The target was a bacterial Nudix hydrolase domain-containing protein.

Target sequence: MDLKIKTETEEFHGRTCGIIKQENKFLIMRVNKTSYFHIPGGHIEIGEDSKEAVIREIKEEIGCDVQEANLFVIQENFWIRNNRKCHGIEFYYIIKPKQQLQMIDCEKVEIDKGKEKLLEFKWVTSEELKDIDLRPTNIRDILINGDYLKGLTHIVKK

Starting minibinder sequence: GEVVVSDKDSKEEIAKILEEKFGEEVAEAAMSLLNAKPKKVKEVRFRGPDKNTGEEVWFTLYIKEE

Predicted starting complex, target first:
């Protein structure tokens, strides 16, 4: 069961995300042709911690085994979508894969709960990120500036 | 290019087909995505250079349910 609450006017999301940098590129993704990209990841499930969740999500989405997952951001994120107040608690990990990944842009179509889901994956440089709508944008800026090498940081984004 | 395989084909067989048709790098990436979730994957697409022209094109693997 996902760490998620949804009412008529409010949403809560417990999420974990994995930043994968190989050579000079970051892996980003998009689901169902949304207008923006995001870091690979997903909802934390009840009974697992955020590190367990990010390792599971990376394996599930791209088939990648994880050697290390190092937490660098815990973020409280607040936004409005479709007139609903949304509140996210987000964990961002730096991921070290067990093996070098093939740096090929790709897509897959999978069936999830009876529905087709299109997942797009791109490898992008810091320079390319400047022109890409990657959300949340403060995380994009951290990747551009190289600030992900600092220790653990707590961020409140409104 | 396009390739159609069966969901009853072994992963070893699929990998050999992909290596022959699209090369080792694409085959490795495709097999990673196919091994990712236990959920059903219908299609995988990869961006890479055309064998004849060198232009970046999409390669597609279709997985037929049988």
């Amino acid at each position: 069961m996902d760490l998620k609450i949804k009412t008529e006017t409010e949403e809560f999301h417990g999420r974990t995300c994995g930043i994968i940098k190989q050579e000079n590129k970051f892996l980003i993704m998009r689901v169902n042709k949304t207008s923006y990209f995001h870091i690979p990841g997903g909802h934390i499930e009840i009974g697992e911690d955020s590190k367990e969740a990010v390792i599971r999500e990376i394996k599930e989405e791209i088939g990648c085994d994880v050697q290390e997952a190092n937490l660098f951001v815990i973020q409280e994120n607040f936004w409005i979508r479709n007139n609903r107040k949304c509140h996210g608690i987000e964990f961002y990990y730096i991921i070290k894969p067990k093996q070098q990944l093939q740096m090929i842009d790709c897509e897959k179509v999978e069936i999830d709960k009876g529905k087709e889901k299109l997942l797009e994956f791109k490898w992008v440089t810091s320079e390319e990120l400047k022109d890409i709508d990657l959300r949340p944008t403060n995380i994009r800026d951290i990747l551009i500036n190289g600030d992900y090498l600092k220790g653990l940081t707590h961020i409140v984004k409104k | 290019g396009e390739v159609v395989v069966s969901d009853k084909d072994s992963k070893e067989e699929i990998a050999k087909i992909l290596e022959e048709k699209f090369g080792e790098e694409v085959a490795e990436a495709a097999m990673s995505l196919l091994n990712a979730k236990p959920k059903k994957v219908k299609e995988v697409r990869f961006r890479g250079p055309d064998k004849n022209t060198g232009e970046e094109v999409w390669f597609t693997l279709y997985i037929k349910e049988e």

Nothing was tested in the laboratory: all structures and effects on binding are a model's predictions.

The first mutant swapped Ser32 to Pro in the binder's second helix and was predicted to bind about as tightly as the starting design. Serine had hydrogen-bonded to the backbone of target Ile62, whereas proline, which cannot donate such a bond, rested against target Gly63. Binder Lys39 gained a salt bridge to target Glu60, perhaps offsetting the loss. The starting design remained the template, the best design so far and the basis for further swaps.

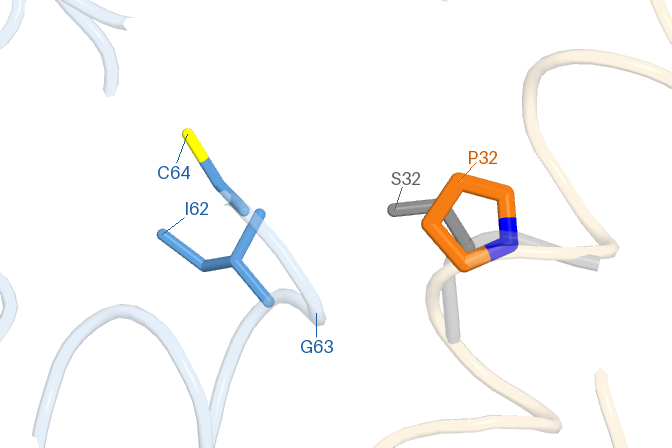
Ser32 to Pro beside target Ile62 and Gly63, with the old side chain gray, the new one orange and target residues blue. Dashes in these pictures mark polar contacts in a single prediction; the text counts only contacts that most of the models share.

Swapping Ser32 to Asn, together with Arg45 to Phe and Arg47 to Glu in the binder's second strand, gave a mutant predicted to bind more weakly. No reliable pose emerged. In the template, both arginines paired through their backbones with a target strand, at Glu107 and Asp105 respectively, and Arg45 also formed a salt bridge to Glu107. Losing positive charge opposite these acidic residues was a plausible cause.

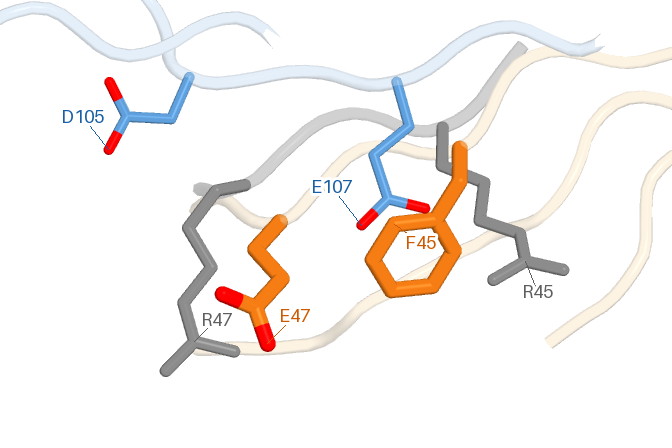
Arg45 to Phe and Arg47 to Glu near target Asp105 and Glu107.

Ala29 to Arg, in the second helix, left predicted binding essentially unchanged, and the template was retained. Alanine had only grazed target Gln102 and Ile104. The longer arginine lay against target Ile62 and Gln102 and hydrogen-bonded to the Ile62 backbone. Binder Ser32 lost its own bond to that backbone, so one donor may simply have replaced another.

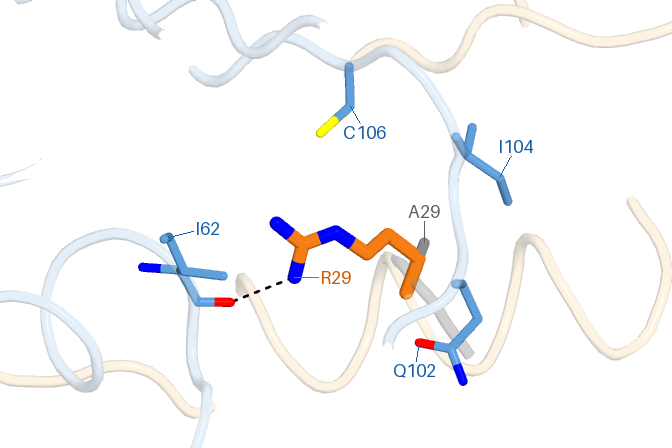
Ala29 to Arg among target Ile62, Gln102, Ile104 and Cys106.

A mutant with Glu25 to Arg and Val26 to Ala in the second helix, plus Arg45 to Lys, was predicted to bind much like the template and was not kept. Binder Arg25 added a hydrogen bond to target Gln102 and contact with Ile104, while position 26 stayed marginal. Lys45 kept the backbone bond to target Glu107 without the salt bridge, and binder Phe46 lost contact with target Ile104 and Cys106. Gains and losses may have cancelled.

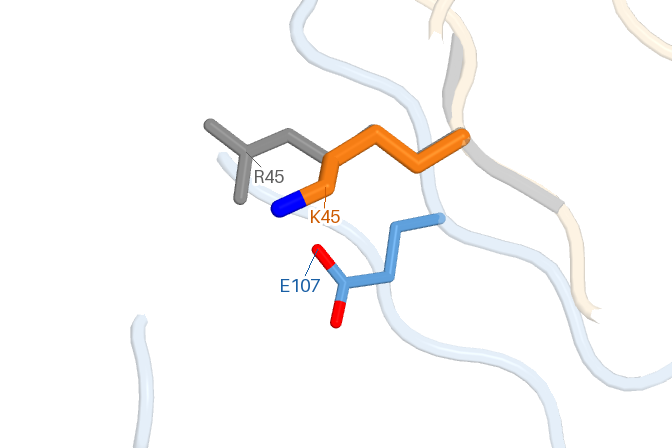
Arg45 to Lys opposite target Glu107.

Combining Glu28 to Gln and Leu33 to Phe, both in the second helix, with Arg45 to Lys made no appreciable difference to predicted binding, so the template stood. Glutamine preserved the hydrogen bond to target Gln102. Like leucine, phenylalanine sat against target Ile62, Cys106 and Lys108, and it also reached Phe121. Lys45 again lacked the salt bridge to target Glu107, suggesting that this bridge was not essential.

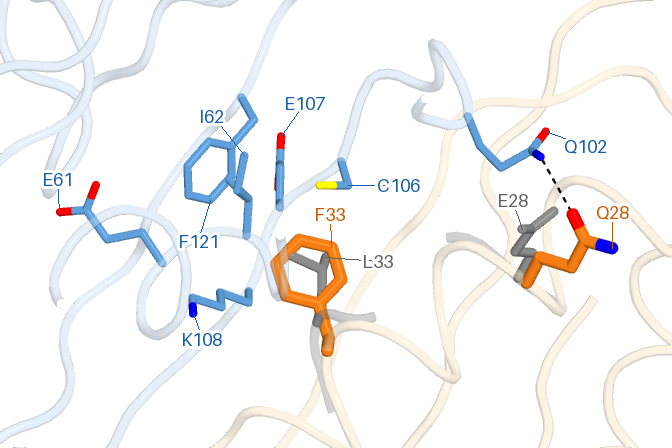
Leu33 to Phe and Glu28 to Gln, with target Ile62, Gln102, Cys106, Lys108 and Phe121.

With Ala29 to Gln, Ser32 to Asp and Arg45 to Asn, the binder was predicted to bind more weakly and could not be placed with confidence. Aspartate cannot readily donate serine's hydrogen bond to the target Ile62 backbone, and asparagine, unlike lysine, removed the positive charge facing target Glu107. Either could have contributed, but the swaps were not separated.

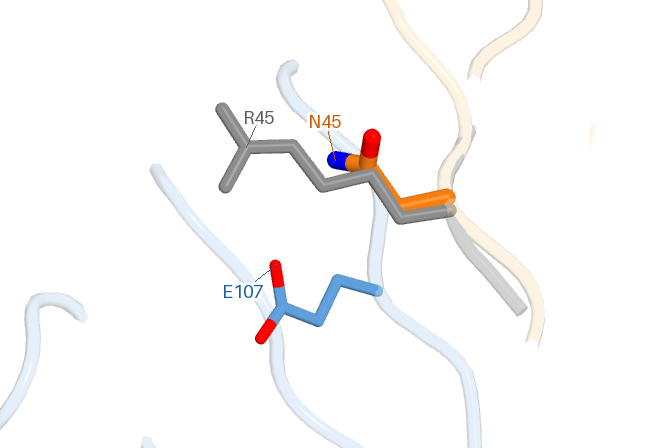
Arg45 to Asn opposite target Glu107.

The single swap Phe46 to Arg, in the second strand, yielded a mutant predicted to bind more weakly, with no dependable pose. The phenylalanine ring had covered target Ile104 and Cys106. A charged side chain was probably a poor match for this nonpolar patch.

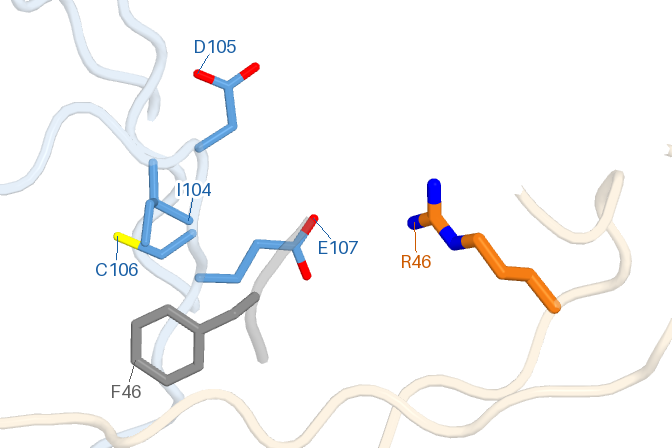
Phe46 to Arg, overlaid on the template's pose, near target Ile104, Asp105 and Cys106.

When the same position was swapped from Phe46 to Val, the mutant was predicted to bind more tightly and became the template. Valine still touched target Ile104, though not Cys106, and binder Ala29 now also met Ile104. A compact, nonpolar residue that favors strand geometry may have let the helix and strand settle more closely around this part of the target.

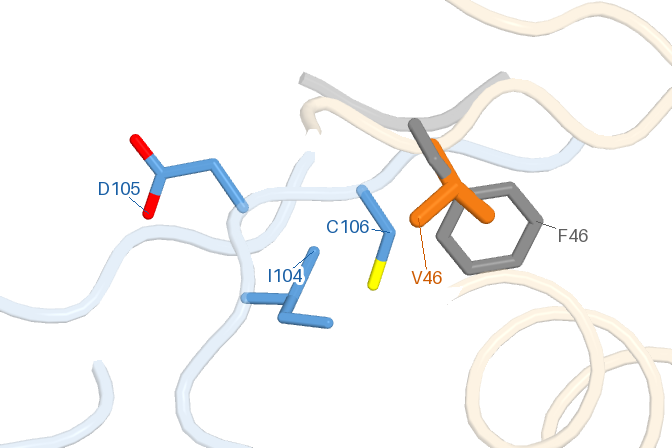
Phe46 to Val beside target Ile104, Asp105 and Cys106.

Leu33 to Phe, Lys37 to Leu in the loop after the second helix, and Lys42 to Ala in the second strand were together predicted to make the binder bind more weakly. Phenylalanine merely matched leucine, which in this template already reached target Phe121, and position 37 lost a marginal contact. The clearest loss was at position 42. Lysine had made a backbone bond to target Val109, lain against Ile111 and formed a salt bridge to Glu116, whereas alanine held no stable contact.

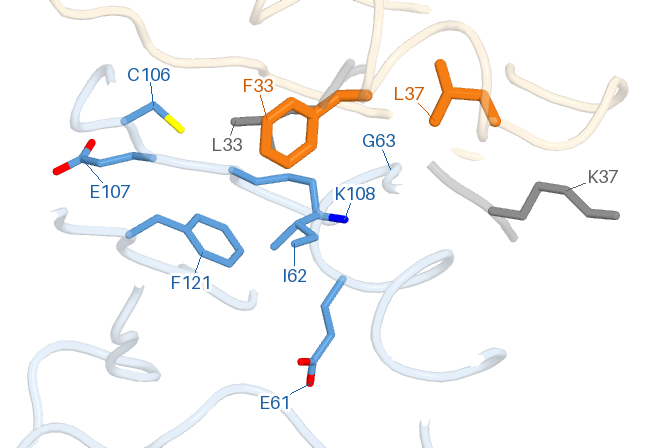
Leu33 to Phe and Lys37 to Leu, with target Glu61, Ile62, Cys106, Lys108 and Phe121.

A mutant carrying Leu33 to Phe, Lys39 to Phe and Arg47 to Glu was predicted to bind far more weakly and lacked a credible pose. In the template, Lys39 in the binder's loop lay against target Glu110 and Asp112, and Arg47 against target Asp105. The swaps stripped positive charge from both ends of an acidic target strand and added a likely repulsion at Asp105.

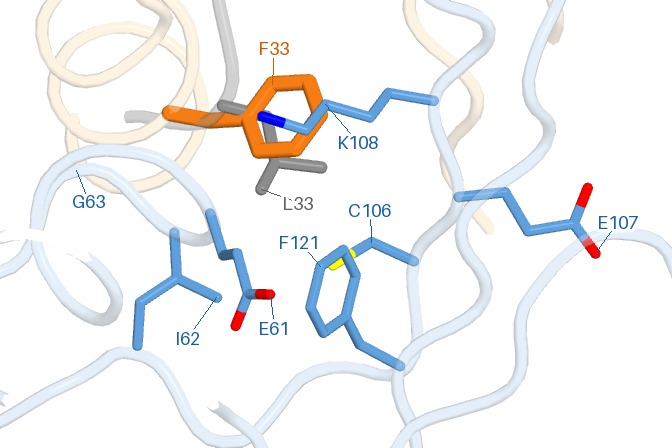
Leu33 to Phe, overlaid on the template's pose, near target Ile62, Cys106, Lys108 and Phe121.

Leu33 to Phe was next combined with the second-strand swaps Lys42 to Val and Glu43 to Arg, and this mutant was predicted to bind more weakly. Positions 42 and 43 kept their backbone bonds to target Val109, and position 33 kept its partners. Valine still touched target Ile111 but could not form the salt bridge to Glu116, a possible reason for the decline.

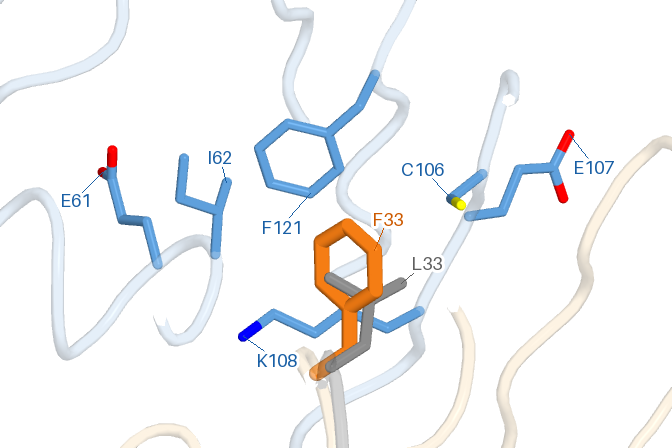
Leu33 to Phe among target Ile62, Cys106, Lys108 and Phe121.

Three second-strand swaps, Lys42 to Glu, Glu43 to Arg and Val46 to Phe, produced a mutant predicted to bind much more weakly. Its placement was uncertain. Glutamate put a negative charge where lysine had paired with target Glu116, and phenylalanine reversed the earlier favorable swap beside target Ile104. Both probably contributed.

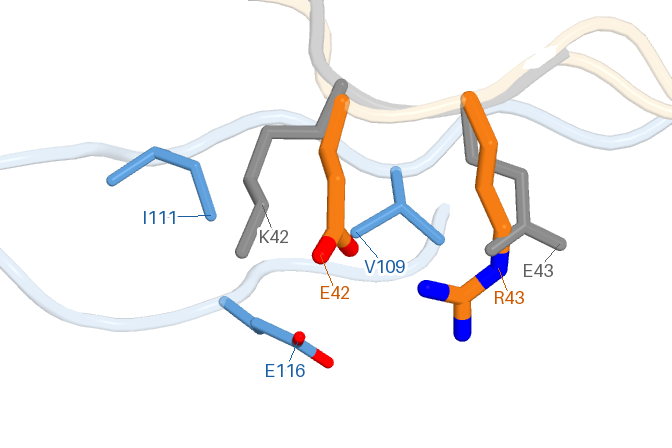
Lys42 to Glu and Glu43 to Arg near target Val109, Ile111 and Glu116.

With Leu33 to Phe, Lys37 to Trp and Val44 to Pro, the binder was predicted to bind far more weakly, and no convincing complex was obtained. Binder Val44 had only brushed target Glu107 and Lys108, but it lay in the middle of the strand that paired with the target. Proline lacks a backbone NH and may have distorted that strand, although the bulky tryptophan in the loop could also have interfered.

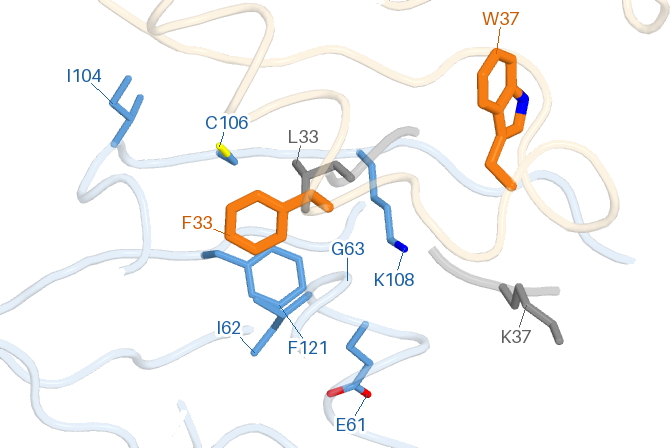
Leu33 to Phe and Lys37 to Trp, with target Glu61, Ile62, Cys106, Lys108 and Phe121.

On its own, Lys37 to Arg gave a mutant predicted to bind more weakly. Lysine had scarcely reached target Lys59 and Glu60, whereas arginine lay against Glu60 and formed salt bridges to target Glu61 and Glu110. It also came close to the like charge of target Lys117. That repulsion may have mattered, but the contacts did not clearly explain the result.

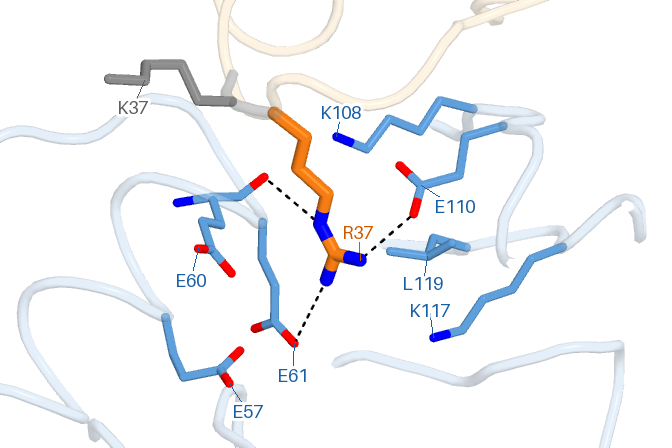
Lys37 to Arg among target Glu60, Glu61, Glu110 and Lys117.

When Lys37 to Arg was accompanied by Glu25 to Asp and Glu43 to Met, the mutant was predicted to bind more tightly, and all three swaps entered the template. Binder Arg37 met target Glu60 and bridged to Glu110, this time without approaching Lys117, while binder Lys40 gained a salt bridge to target Asp112. Asp25 and Met43 kept their predecessors' contacts with target Gln102 and Val109, respectively. Methionine may have suited the nonpolar valine better and removed a negative charge near an acidic surface, but its share of the gain was not isolated.

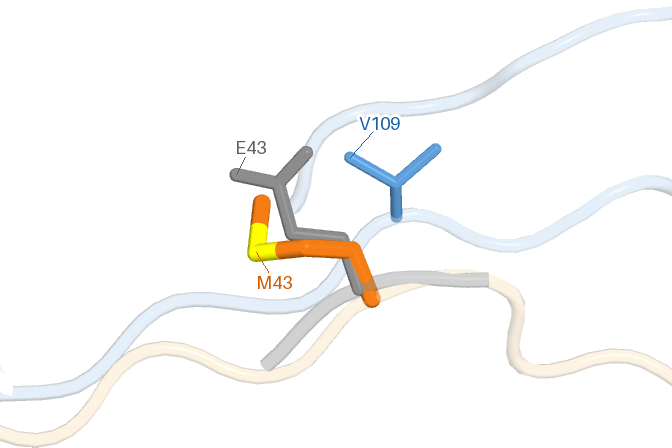
Glu43 to Met against target Val109.

Arg47 to Asp alone was predicted to make the binder bind far more weakly, leaving no trustworthy pose. Arginine had lain against target Asp105 and bonded to its backbone at the end of the paired strands. An aspartate there would face a like charge and is also a poor strand former.

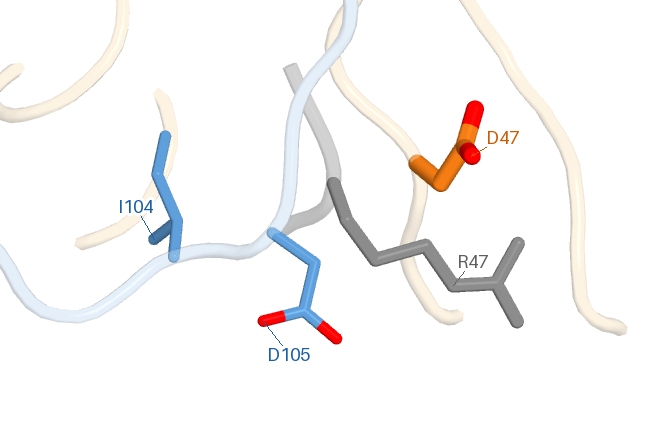
Arg47 to Asp near target Ile104 and Asp105.

The mutant with Ser32 to Gly, Leu33 to Met and Lys42 to Arg was predicted to bind much more weakly. Glycine lost the hydrogen bond to target Ile62 and may have loosened the helix. Methionine kept leucine's partners and added a hydrogen bond from its backbone to target Lys108. Arginine, despite its charge, did not reproduce the salt bridge to target Glu116, and the bridge from binder Lys40 to target Asp112 also disappeared.

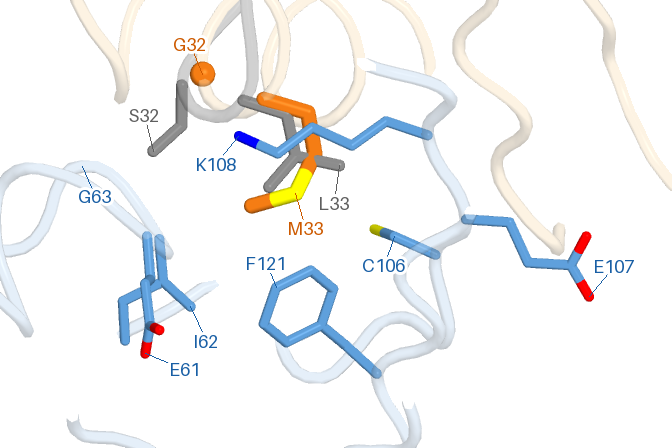
Leu33 to Met and Ser32 to Gly, with target Ile62, Gly63, Cys106, Lys108 and Phe121.

After the single swap Arg47 to Ala, the binder was predicted to bind far more weakly. Alanine retained both the backbone bond and the contact with target Asp105, although binder Lys40 lost its salt bridge to target Asp112. These changes hardly accounted for so large an effect. Taken with the acidic swaps at this position, the result suggested that arginine's charge or length mattered in its own right.

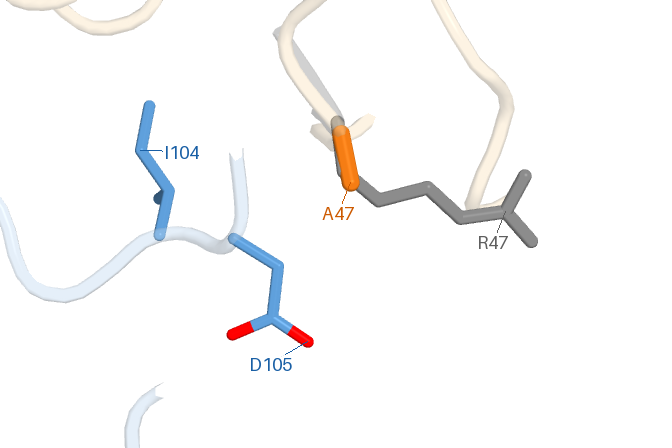
Arg47 to Ala near target Ile104 and Asp105.

Leu33 to Met, Val44 to Phe and the third-strand swap Phe59 to Leu gave a mutant predicted to bind more tightly, which became the template. Where valine had made only glancing contact, Phe44 rested on target Cys106 and Lys108. Met33 lay against target Ile62, Cys106 and Phe121, with its backbone bonded to Lys108, and position 59 stayed outside the interface. Binder Val26, Ala29 and Ala36 gained contacts, while Glu28 and Ser32 lost their hydrogen bonds to the target. Fuller nonpolar packing plausibly outweighed these losses, though no single swap could be credited.

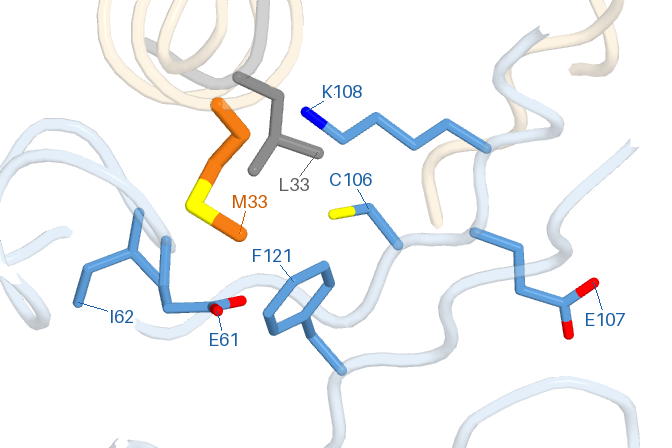
Leu33 to Met among target Ile62, Cys106, Lys108 and Phe121.

This mutant was the best design overall and was predicted to bind far more tightly than the starting design, with a confidently modelled interface. It carried Glu25 to Asp, Leu33 to Met, Lys37 to Arg, Glu43 to Met, Val44 to Phe, Phe46 to Val and Phe59 to Leu.

Final sequence: GEVVVSDKDSKEEIAKILEEKFGEDVAEAAMSMLNARPKKVKMFRVRGPDKNTGEEVWLTLYIKEE

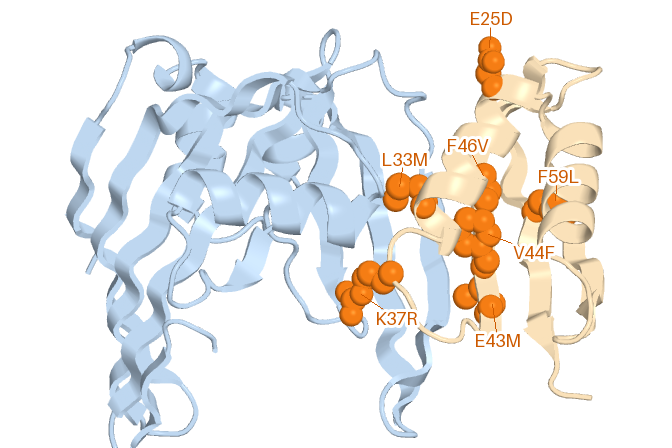
The final complex, with the target pale blue, the binder pale orange and side chains that differ from the start as orange spheres.

Overall, the predictions favored a binder that paired its backbone with the target strand from Asp105 to Ile111, through binder positions 40, 42, 43, 45 and 47, and met the surrounding acidic residues with positive side chains. Arg47 opposite target Asp105 had the firmest support, followed by Lys42 near target Glu116, which was only ever swapped in combination. Position 45 appeared to accept arginine or lysine opposite target Glu107. Binder Lys39 paired with target Asp112, while Arg37, near target Glu60 and Glu110, was favorable only as part of a combination.

The predictions also favored nonpolar side chains over target Ile62, Ile104, Cys106, Val109 and Phe121: valine at binder position 46, leucine or methionine at 33 and, as parts of successful combinations, methionine at 43 and phenylalanine at 44. Hydrogen bonds from binder positions 28 and 32 appeared dispensable. The predictions argued against acidic residues or alanine at 47 and arginine at 46 and, less directly, against replacing Lys42, removing the positive charge at 39 or 45, and placing proline in the pairing strand or glycine in the helix.